# Side-chain replacements in a nanobody designed against a proteophosphoglycan

The target is a proteophosphoglycan from Alphaproteobacteria.

Target sequence: MHITRDGTWHYRGSPIGRKSIVKLFSTVLKLDSEGQYWLETPVERGRIDVEDVPFTAVELDVTGQGRNQRLIFRTNLDEVVTAGPEHSLRVAFDESSGEPSPYVHLRDGLEALLTRAVYYQLAELTVDNPDTGLLGVWSDGVFFALEADEGLVRT

Starting nanobody, numbered sequentially along the chain: EVQLVESGGGLVKPGGSLRLSCAASGFTVSNYIMFWFRQAPGKEREFVSAIIPDGITDYADSVKGRFTISRDNAKNSLYLQMNSLRAEDTAVYYCVTLKLHGGEFEFYWGQGTLVTVSS

Here is the predicted structure of the unmutated complex.
Amino acid sequence: MHITRDGTWHYRGSPIGRKSIVKLFSTVLKLDSEGQYWLETPVERGRIDVEDVPFTAVELDVTGQGRNQRLIFRTNLDEVVTAGPEHSLRVAFDESSGEPSPYVHLRDGLEALLTRAVYYQLAELTVDNPDTGLLGVWSDGVFFALEADEGLVRT
Amino acid sequence: EVQLVESGGGLVKPGGSLRLSCAASGFTVSNYIMFWFRQAPGKEREFVSAIIPDGITDYADSVKGRFTISRDNAKNSLYLQMNSLRAEDTAVYYCVTLKLHGGEFEFYWGQGTLVTVSS
């Protein structure tokens, strides 16, 4: 089995078109400490290939304002999470192109890649953090930077 | 070695109920993802319901609230309780599992049991 970057599951080279089946498989999907993905039952586990991350975030709902804002993501498999203390939002930058890849944490190390439409929607909510000077977004009382981390940035 | 034998199909009036059974051999039902699929005449096989080892269940929208999947670990059997049956539920119903074989996941299908919902 293979999961492409858009979150599509493939069986023997063909897309699995039944969302209900894919949702069920996602409940036994595990990520180990070596970064390998498995479908795991009590008696066996089989490795599966994942191009990037196994999910995509396809919808963003925004409630509240300012530091009380809540960013609510829905995945391609209808899992719903609020970015915040339990579900971090991060952006990885490609070393050669600088292209951003934004991710939201779901559970147990499993992540969803934001679609371009969701990422553009998120970028419109960017503010300066007055405490750090970084550009990012507030959700559920947590600030998430959307620009490249300068590391130990000082004024 | 993997065998899945469905039973309990038959003729039933609209609004009626049936309970399908699947006797499994060659593996322990509670350790695997178990499915019910169905195939109506002239149509493709479609997902009906599933249960995973942890006991979490899922259902196709067309049957949710009317059908209940369950298992009996002592009998190594899978069940589908079908209530409020409709003509659209007429199909051959299959018991299915997903198992690792030669490093690859494979679907194993039973022979099916016919359910006919008719006046």
């Amino acid at each position: 089995m293979h999961i492409t970057r858009d979150g599509t599951w493939h069986y023997r080279g063909s897309p699995i078109g039944r969302k209900s089946i894919v949702k069920l498989f996602s409940t036994v999907l595990k990520l180990d400490s070596e970064g390998q993905y498995w479908l795991e039952t009590p008696v066996e586990r089989g490795r599966i290939d994942v191009e990037d991350v196994p999910f995509t975030a396809v919808e963003l709902d925004v409630t509240g304002q300012g530091r009380n804002q809540r960013l609510i993501f829905r995945t391609n498999l209808d899992e719903v999470v609020t970015a915040g203390p339990e579900h971090s939002l991060r952006v990885a930058f490609d070393e050669s192109s600088g292209e951003p890849s934004p991710y939201v944490h779901l559970r147990d190390g499993l992540e969803a890649l934001l679609t371009r439409a969701v990422y553009y929607q998120l970028a419109e909510l960017t503010v300066d953090n007055p405490d750090t000077g970084l550009l990012g977004v507030w959700s559920d009382g947590v600030f998430f930077a959307l620009e490249a981390d300068e590391g130990l940035v000082r004024t | 070695e993997v065998q899945l034998v469905e039973s309990g199909g038959g003729l039933v009036k609209p609004g009626g109920s049936l309970r399908l059974s699947c006797a499994a051999s060659g593996f322990t039902v509670s350790n695997y993802i178990m499915f019910w699929f169905r195939q109506a005449p002239g149509k493709e096989r479609e997902f009906v319901s599933a249960i995973i080892p942890d006991g979490i269940t899922d259902y196709a929208d067309s049957v949710k609230g009317r059908f209940t999947i369950s298992r009996d670990n002592a009998k190594n059997s899978l069940y589908l309780q079908m209530n409020s049956l409709r003509a659209e539920d007429t199909a051959v119903y299959y018991c299915v599992t997903l198992k690792l074989h030669g490093g690859e996941f494979e679907f194993y299908w039973g022979q099916g049991t016919l359910v006919t919902v008719s006046s």

All structures and effects on binding are computed from a predictive model's assessment of the interface, not measured.

## Mutant 1

Changing the binder's Pro53 to Glu (CDR2) and Phe105 to Thr (CDR3) gives a mutant predicted to bind worse than the starting design, which remains the current lead. Phe105 rests on target Leu39, Gly46 and Ile48, whereas Thr meets only Met1. Glu53 keeps little of the proline's contact with target Pro42. Either loss of nonpolar packing could be responsible.

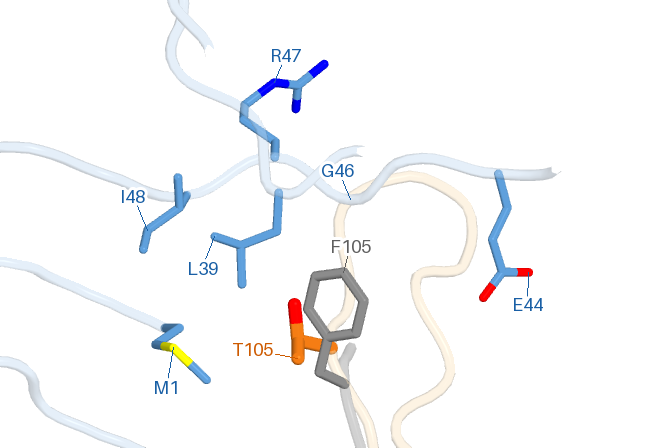
Phe105 to Thr near target Met1, Leu39, Gly46 and Ile48, with the old side chain gray, the new one orange and target residues blue. Dashes in these pictures mark polar contacts in a single prediction; the text follows the consensus of the predictions, so the two can differ.

## Mutant 2

Ile56 to Tyr, in CDR2, leaves predicted binding about the same. Ile56 has no stable contact, while the longer Tyr reaches target Leu24. This extra contact brings no evident benefit, and the replacement is not kept.

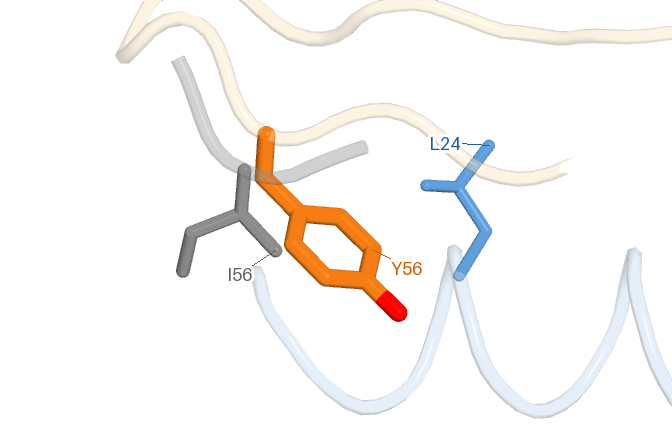
Ile56 to Tyr beside target Leu24.

## Mutant 3

With Ile52 to Tyr in CDR2, plus Leu100 to Tyr and Phe105 to Met in CDR3, the nanobody is predicted to bind far worse. In the current lead, which stands, Ile52 touches target Leu24, Leu100 makes a backbone hydrogen bond to target Glu44, and Phe105 covers the patch around target Leu39. The mutant cannot be placed reliably, so crowding by the two tyrosines is only a possibility.

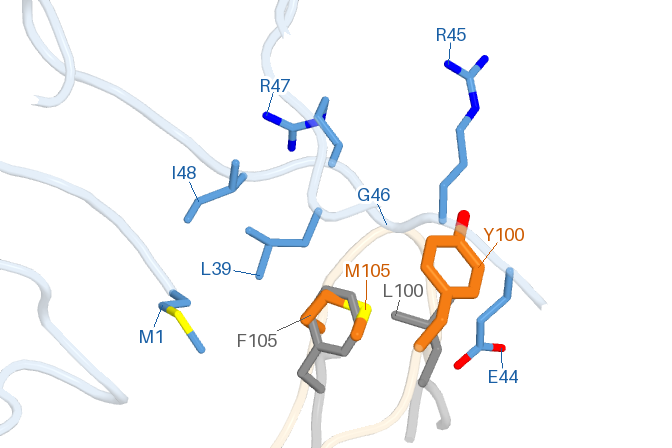
Phe105 to Met and Leu100 to Tyr near target Leu39, Glu44 and Gly46.

## Mutant 4

Glu106 to Leu, in CDR3, makes no appreciable difference to predicted binding and is set aside. A hydrogen bond to target Tyr11 and a salt bridge with target Arg12 give way to simple packing against that arginine. The polar pairings therefore appear dispensable.

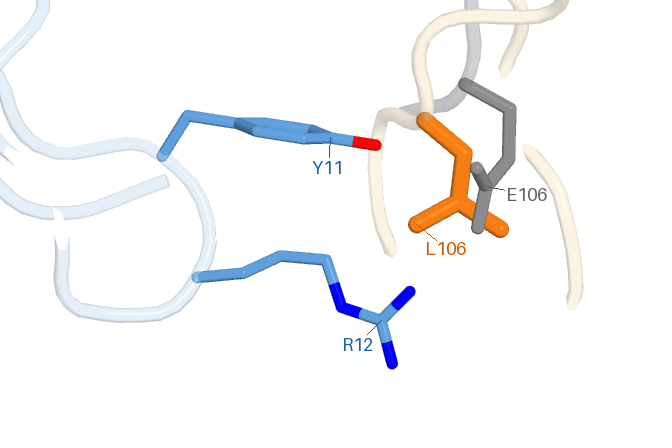
Glu106 to Leu beside target Tyr11 and Arg12.

## Mutant 5

Combining Tyr32 to Pro (CDR1) with Leu98 to Tyr and Glu106 to Leu (CDR3) yields a design predicted to bind far worse, and none is retained. In the current lead, Tyr32 lies against target Val43 and Glu44, and Leu98 against target Met1 and Phe25. No dependable arrangement emerges for the mutant. Because Leu106 is tolerated alone, suspicion falls on proline constraining the loop or tyrosine bringing a hydroxyl into a nonpolar site.

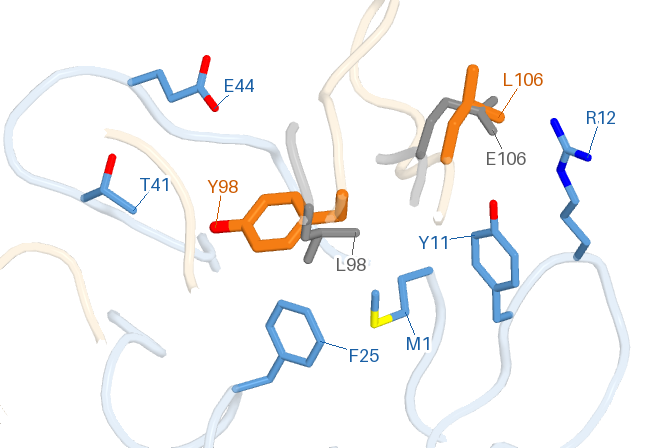
Leu98 to Tyr and Glu106 to Leu near target Met1, Tyr11, Arg12 and Phe25.

## Mutant 6

A mutant carrying Tyr32 to Leu and Phe105 to Leu is predicted to bind worse and is dropped. Position 32 trades target Val43 for Thr41, while position 105 loses target Ile48. Binder Lys99 gains a salt bridge with target Glu44, which apparently does not make up for removing two aromatic rings.

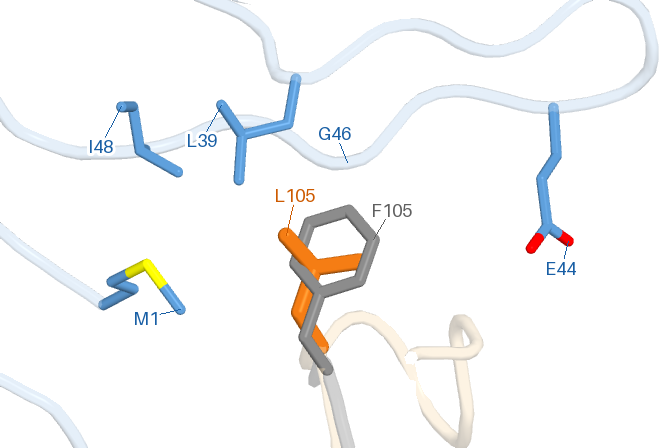
Phe105 to Leu near target Leu39, Gly46 and Ile48.

## Mutant 7

With Phe105 to Trp alone, the nanobody is predicted to bind better and becomes the current lead. Trp gives up target Ile48 but stays against Leu39 and Gly46, adding a hydrogen bond to the Gly46 backbone. Its indole offers both a broad face and an NH donor, which probably suits a strand with accessible backbone.

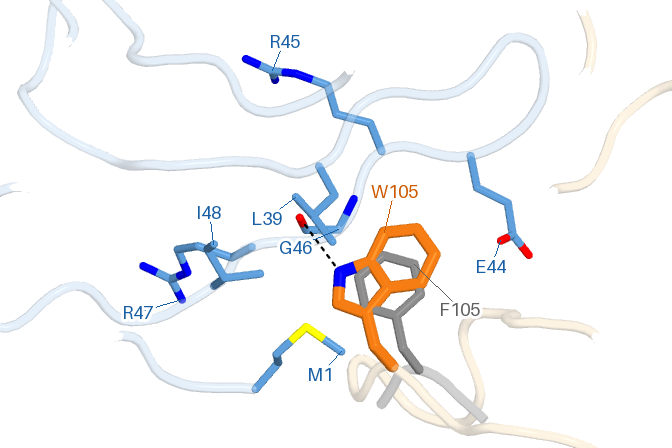
Phe105 to Trp near target Leu39, Gly46 and Ile48.

## Mutant 8

Leu98 to Phe and Glu106 to Arg together produce a mutant predicted to bind better, and both are carried forward. Phe98 retains target Met1 and Phe25 and also reaches Leu39. Arg106 loses the glutamate's polar pairings and puts a positive charge near target Arg12. Fuller hydrophobic packing at 98 seems the likelier benefit, although neither replacement is tested alone and some packing is lost elsewhere.

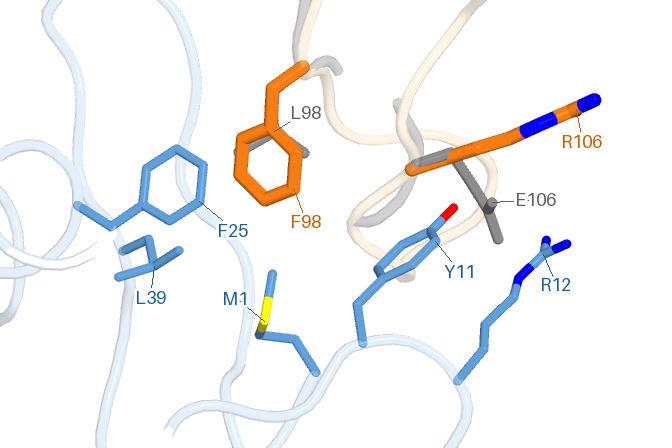
Leu98 to Phe and Glu106 to Arg near target Met1, Arg12, Phe25 and Leu39.

## Mutant 9

After Asn31 to Val (CDR1) and Phe98 to Tyr, the design is predicted to bind far worse, so the current lead stands. Position 31 still touches target Val43, while position 98 exchanges target Leu39 for Tyr11. Binder Asp58 loses a salt bridge with target Arg18, and Trp105 a hydrogen bond to the target's Arg47 backbone. An unfavorably buried hydroxyl would fit both this result and mutant 5, though neither isolates Tyr98.

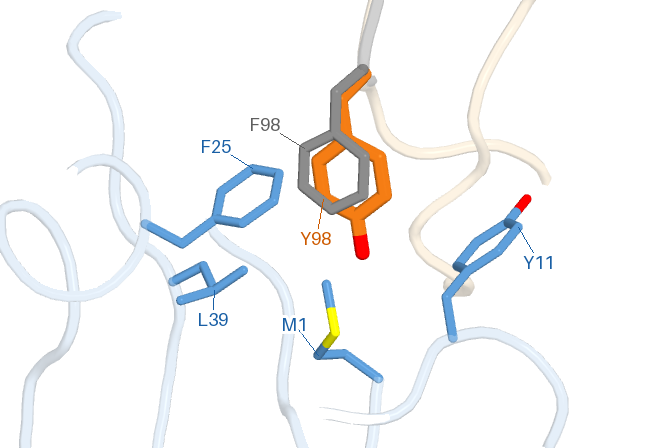
Phe98 to Tyr among target Met1, Tyr11, Phe25 and Leu39.

## Mutant 10

Pairing Ile52 to Leu with Trp105 to Tyr gives a nanobody predicted to bind worse, and neither is kept. Leu52 preserves the contact with target Leu24, and Tyr105 hydrogen bonds to the backbone of target Leu39 and Gly46. However, binder Asp58 and Tyr59 both release target Arg18. The local contacts look reasonable and do not clearly explain the decline.

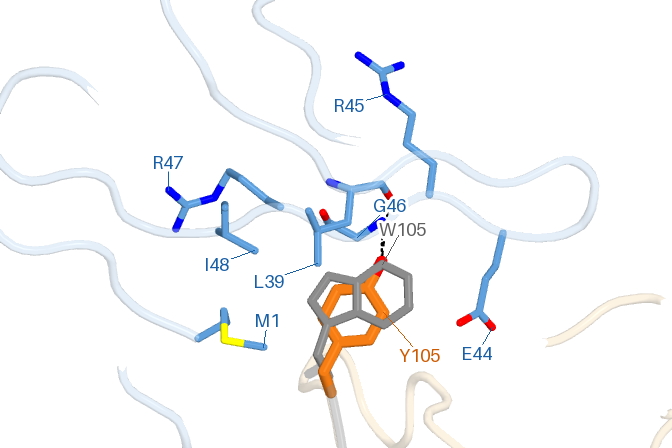
Trp105 to Tyr near target Leu39, Gly46 and Ile48.

## Mutant 11

The mutant with Asn31 to Asp, Phe98 to Leu and Trp105 to Met is predicted to bind far worse and is discarded. Asp31 still meets target Val43, but Leu98 retains only target Phe25, and Met105 cannot supply the indole's hydrogen bonding. Removing both CDR3 rings plausibly drives the loss.

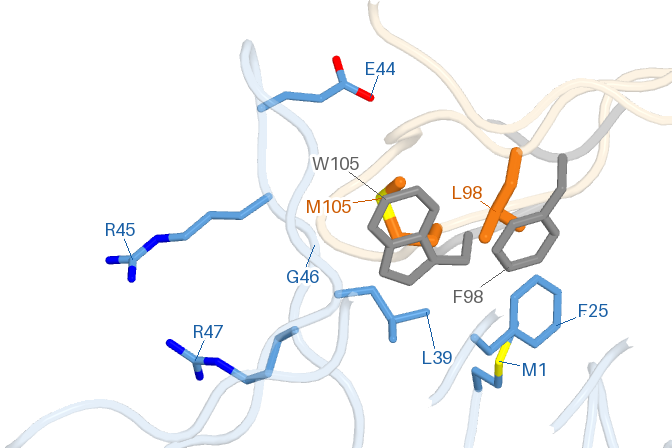
Trp105 to Met and Phe98 to Leu near target Met1, Phe25, Leu39 and Gly46.

## Mutant 12

Tyr32 to Met leaves predicted binding essentially unchanged and is not adopted. Tyr32 rests on target Val43, whereas Met only grazes Val43 and Glu44. Contacts elsewhere are both gained and lost, and the ring at 32 seems inessential.

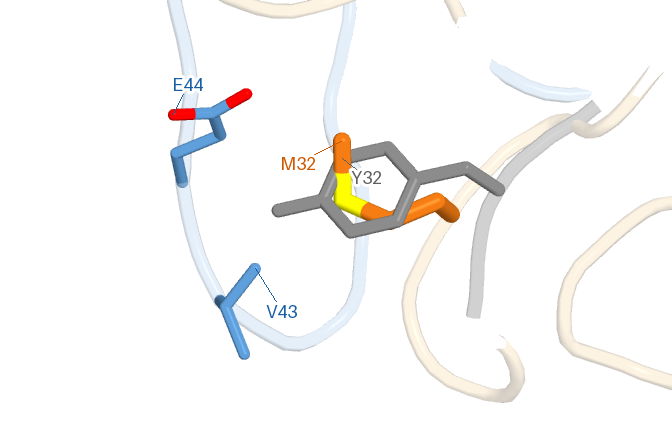
Tyr32 to Met beside target Val43 and Glu44.

## Mutant 13

Tyr32 to Asn, Ile56 to Tyr and Asp58 to Glu (CDR2) give a design predicted to bind better, which becomes the current lead. Asn32 makes only marginal contact, while Tyr56 lies on the target's helical Leu24 and Thr27. Position 58 exchanges its polar links to target Arg18 and Ser20 for packing on Ser20 and Leu24. Broader coverage of the helix may help, but Tyr56 alone is neutral in mutant 2, so no single replacement can be credited.

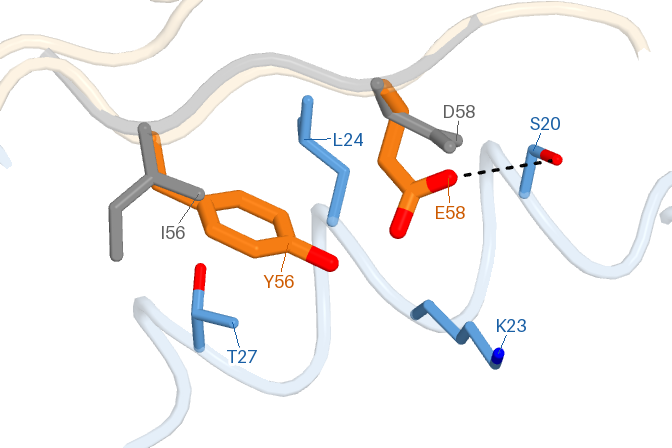
Asp58 to Glu and Ile56 to Tyr near target Ser20, Lys23, Leu24 and Thr27, with the old binder superimposed on the new pose.

## Mutant 14

With Asn31 to Leu, the nanobody is predicted to bind about as well as the current lead, which stays in place. Leu keeps target Val43 and adds Pro42, but this wider nonpolar contact is apparently insufficient by itself.

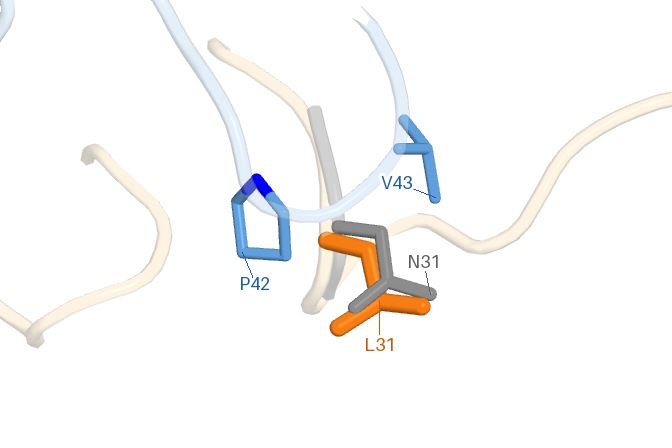
Asn31 to Leu beside target Pro42 and Val43.

## Mutant 15

When Asn31 to Leu is joined by Ile52 to Ala, the mutant is predicted to bind better, and both replacements enter the current lead. Leu31 again spans target Pro42 and Val43, and Ala52 still touches target Leu24. Binder Ile33 and Pro53 gain target Leu24 and Thr41, respectively. Comparison with mutant 14 points to Ala52, at least alongside Leu31, perhaps because a smaller side chain lets its neighbors settle closer.

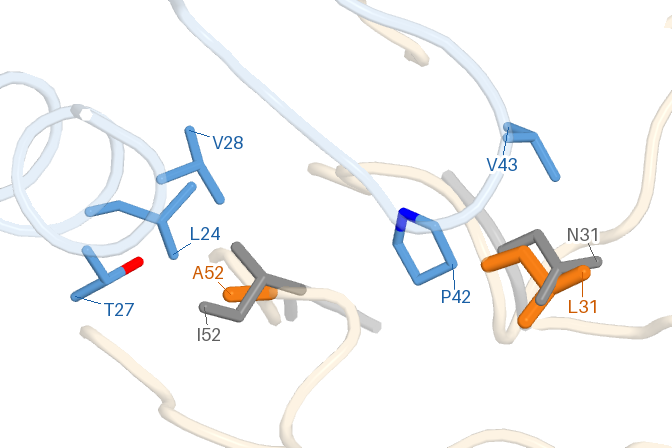
Asn31 to Leu and Ile52 to Ala near target Leu24, Pro42 and Val43.

## Mutant 16

Gly102 to Glu and Arg106 to Val, both in CDR3, have little net effect on predicted binding and are not kept. Position 102 has no lasting contact in either form. Val106 removes the like charge near target Arg12 but only brushes Tyr11 and Arg12, while binder Trp105 loses its hydrogen bond to target Gly46. These effects may be small or may cancel.

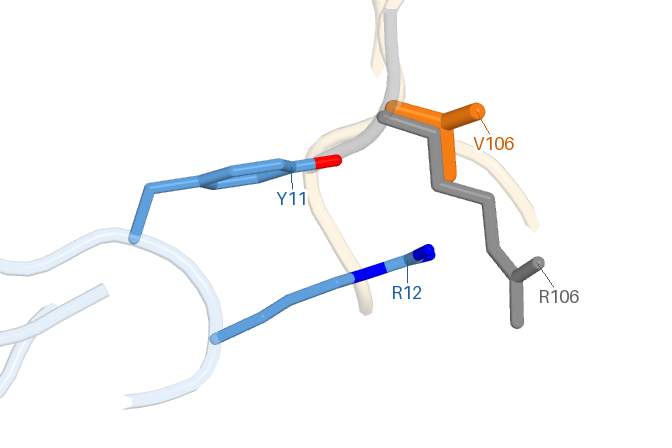
Arg106 to Val beside target Tyr11 and Arg12.

## Overall design and target preferences

Mutant 15 is the best design and is predicted to bind far better than the start, with a confidently modelled interface. It carries Leu31, Asn32, Ala52, Tyr56, Glu58, Phe98, Trp105 and Arg106.

Final sequence: EVQLVESGGGLVKPGGSLRLSCAASGFTVSLNIMFWFRQAPGKEREFVSAIAPDGYTEYADSVKGRFTISRDNAKNSLYLQMNSLRAEDTAVYYCVTFKLHGGEWRFYWGQGTLVTVSS

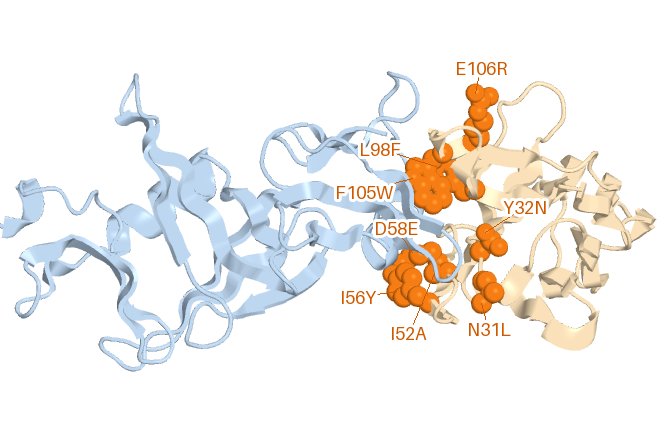
The whole final complex, with the target pale blue, the binder pale orange and side chains that differ from the start as orange spheres.

The predictions favor a largely hydrophobic interface anchored by CDR3 aromatics. The clearest preference is Trp105, which covers target Leu39 and hydrogen bonds to the Gly46 backbone. Phe98, supported only by combined replacements, joins binder Phe107 against target Tyr11 and Phe25, while Leu100 holds a backbone hydrogen bond to target Glu44.

Binder Ile33, Phe35, Phe37 and Phe47 cover the target's helical Ile21, Leu24 and Phe25. Beside them, the predictions favor a small residue at 52, in a design that also has Leu31, Tyr56 and Glu58. Positions 32 and 106 accept varied side chains, and a salt bridge at 106 appears unnecessary. Mutants with several replacements argue against Tyr at 98, Leu or Tyr at 52, and smaller or nonaromatic substitutes for Trp105.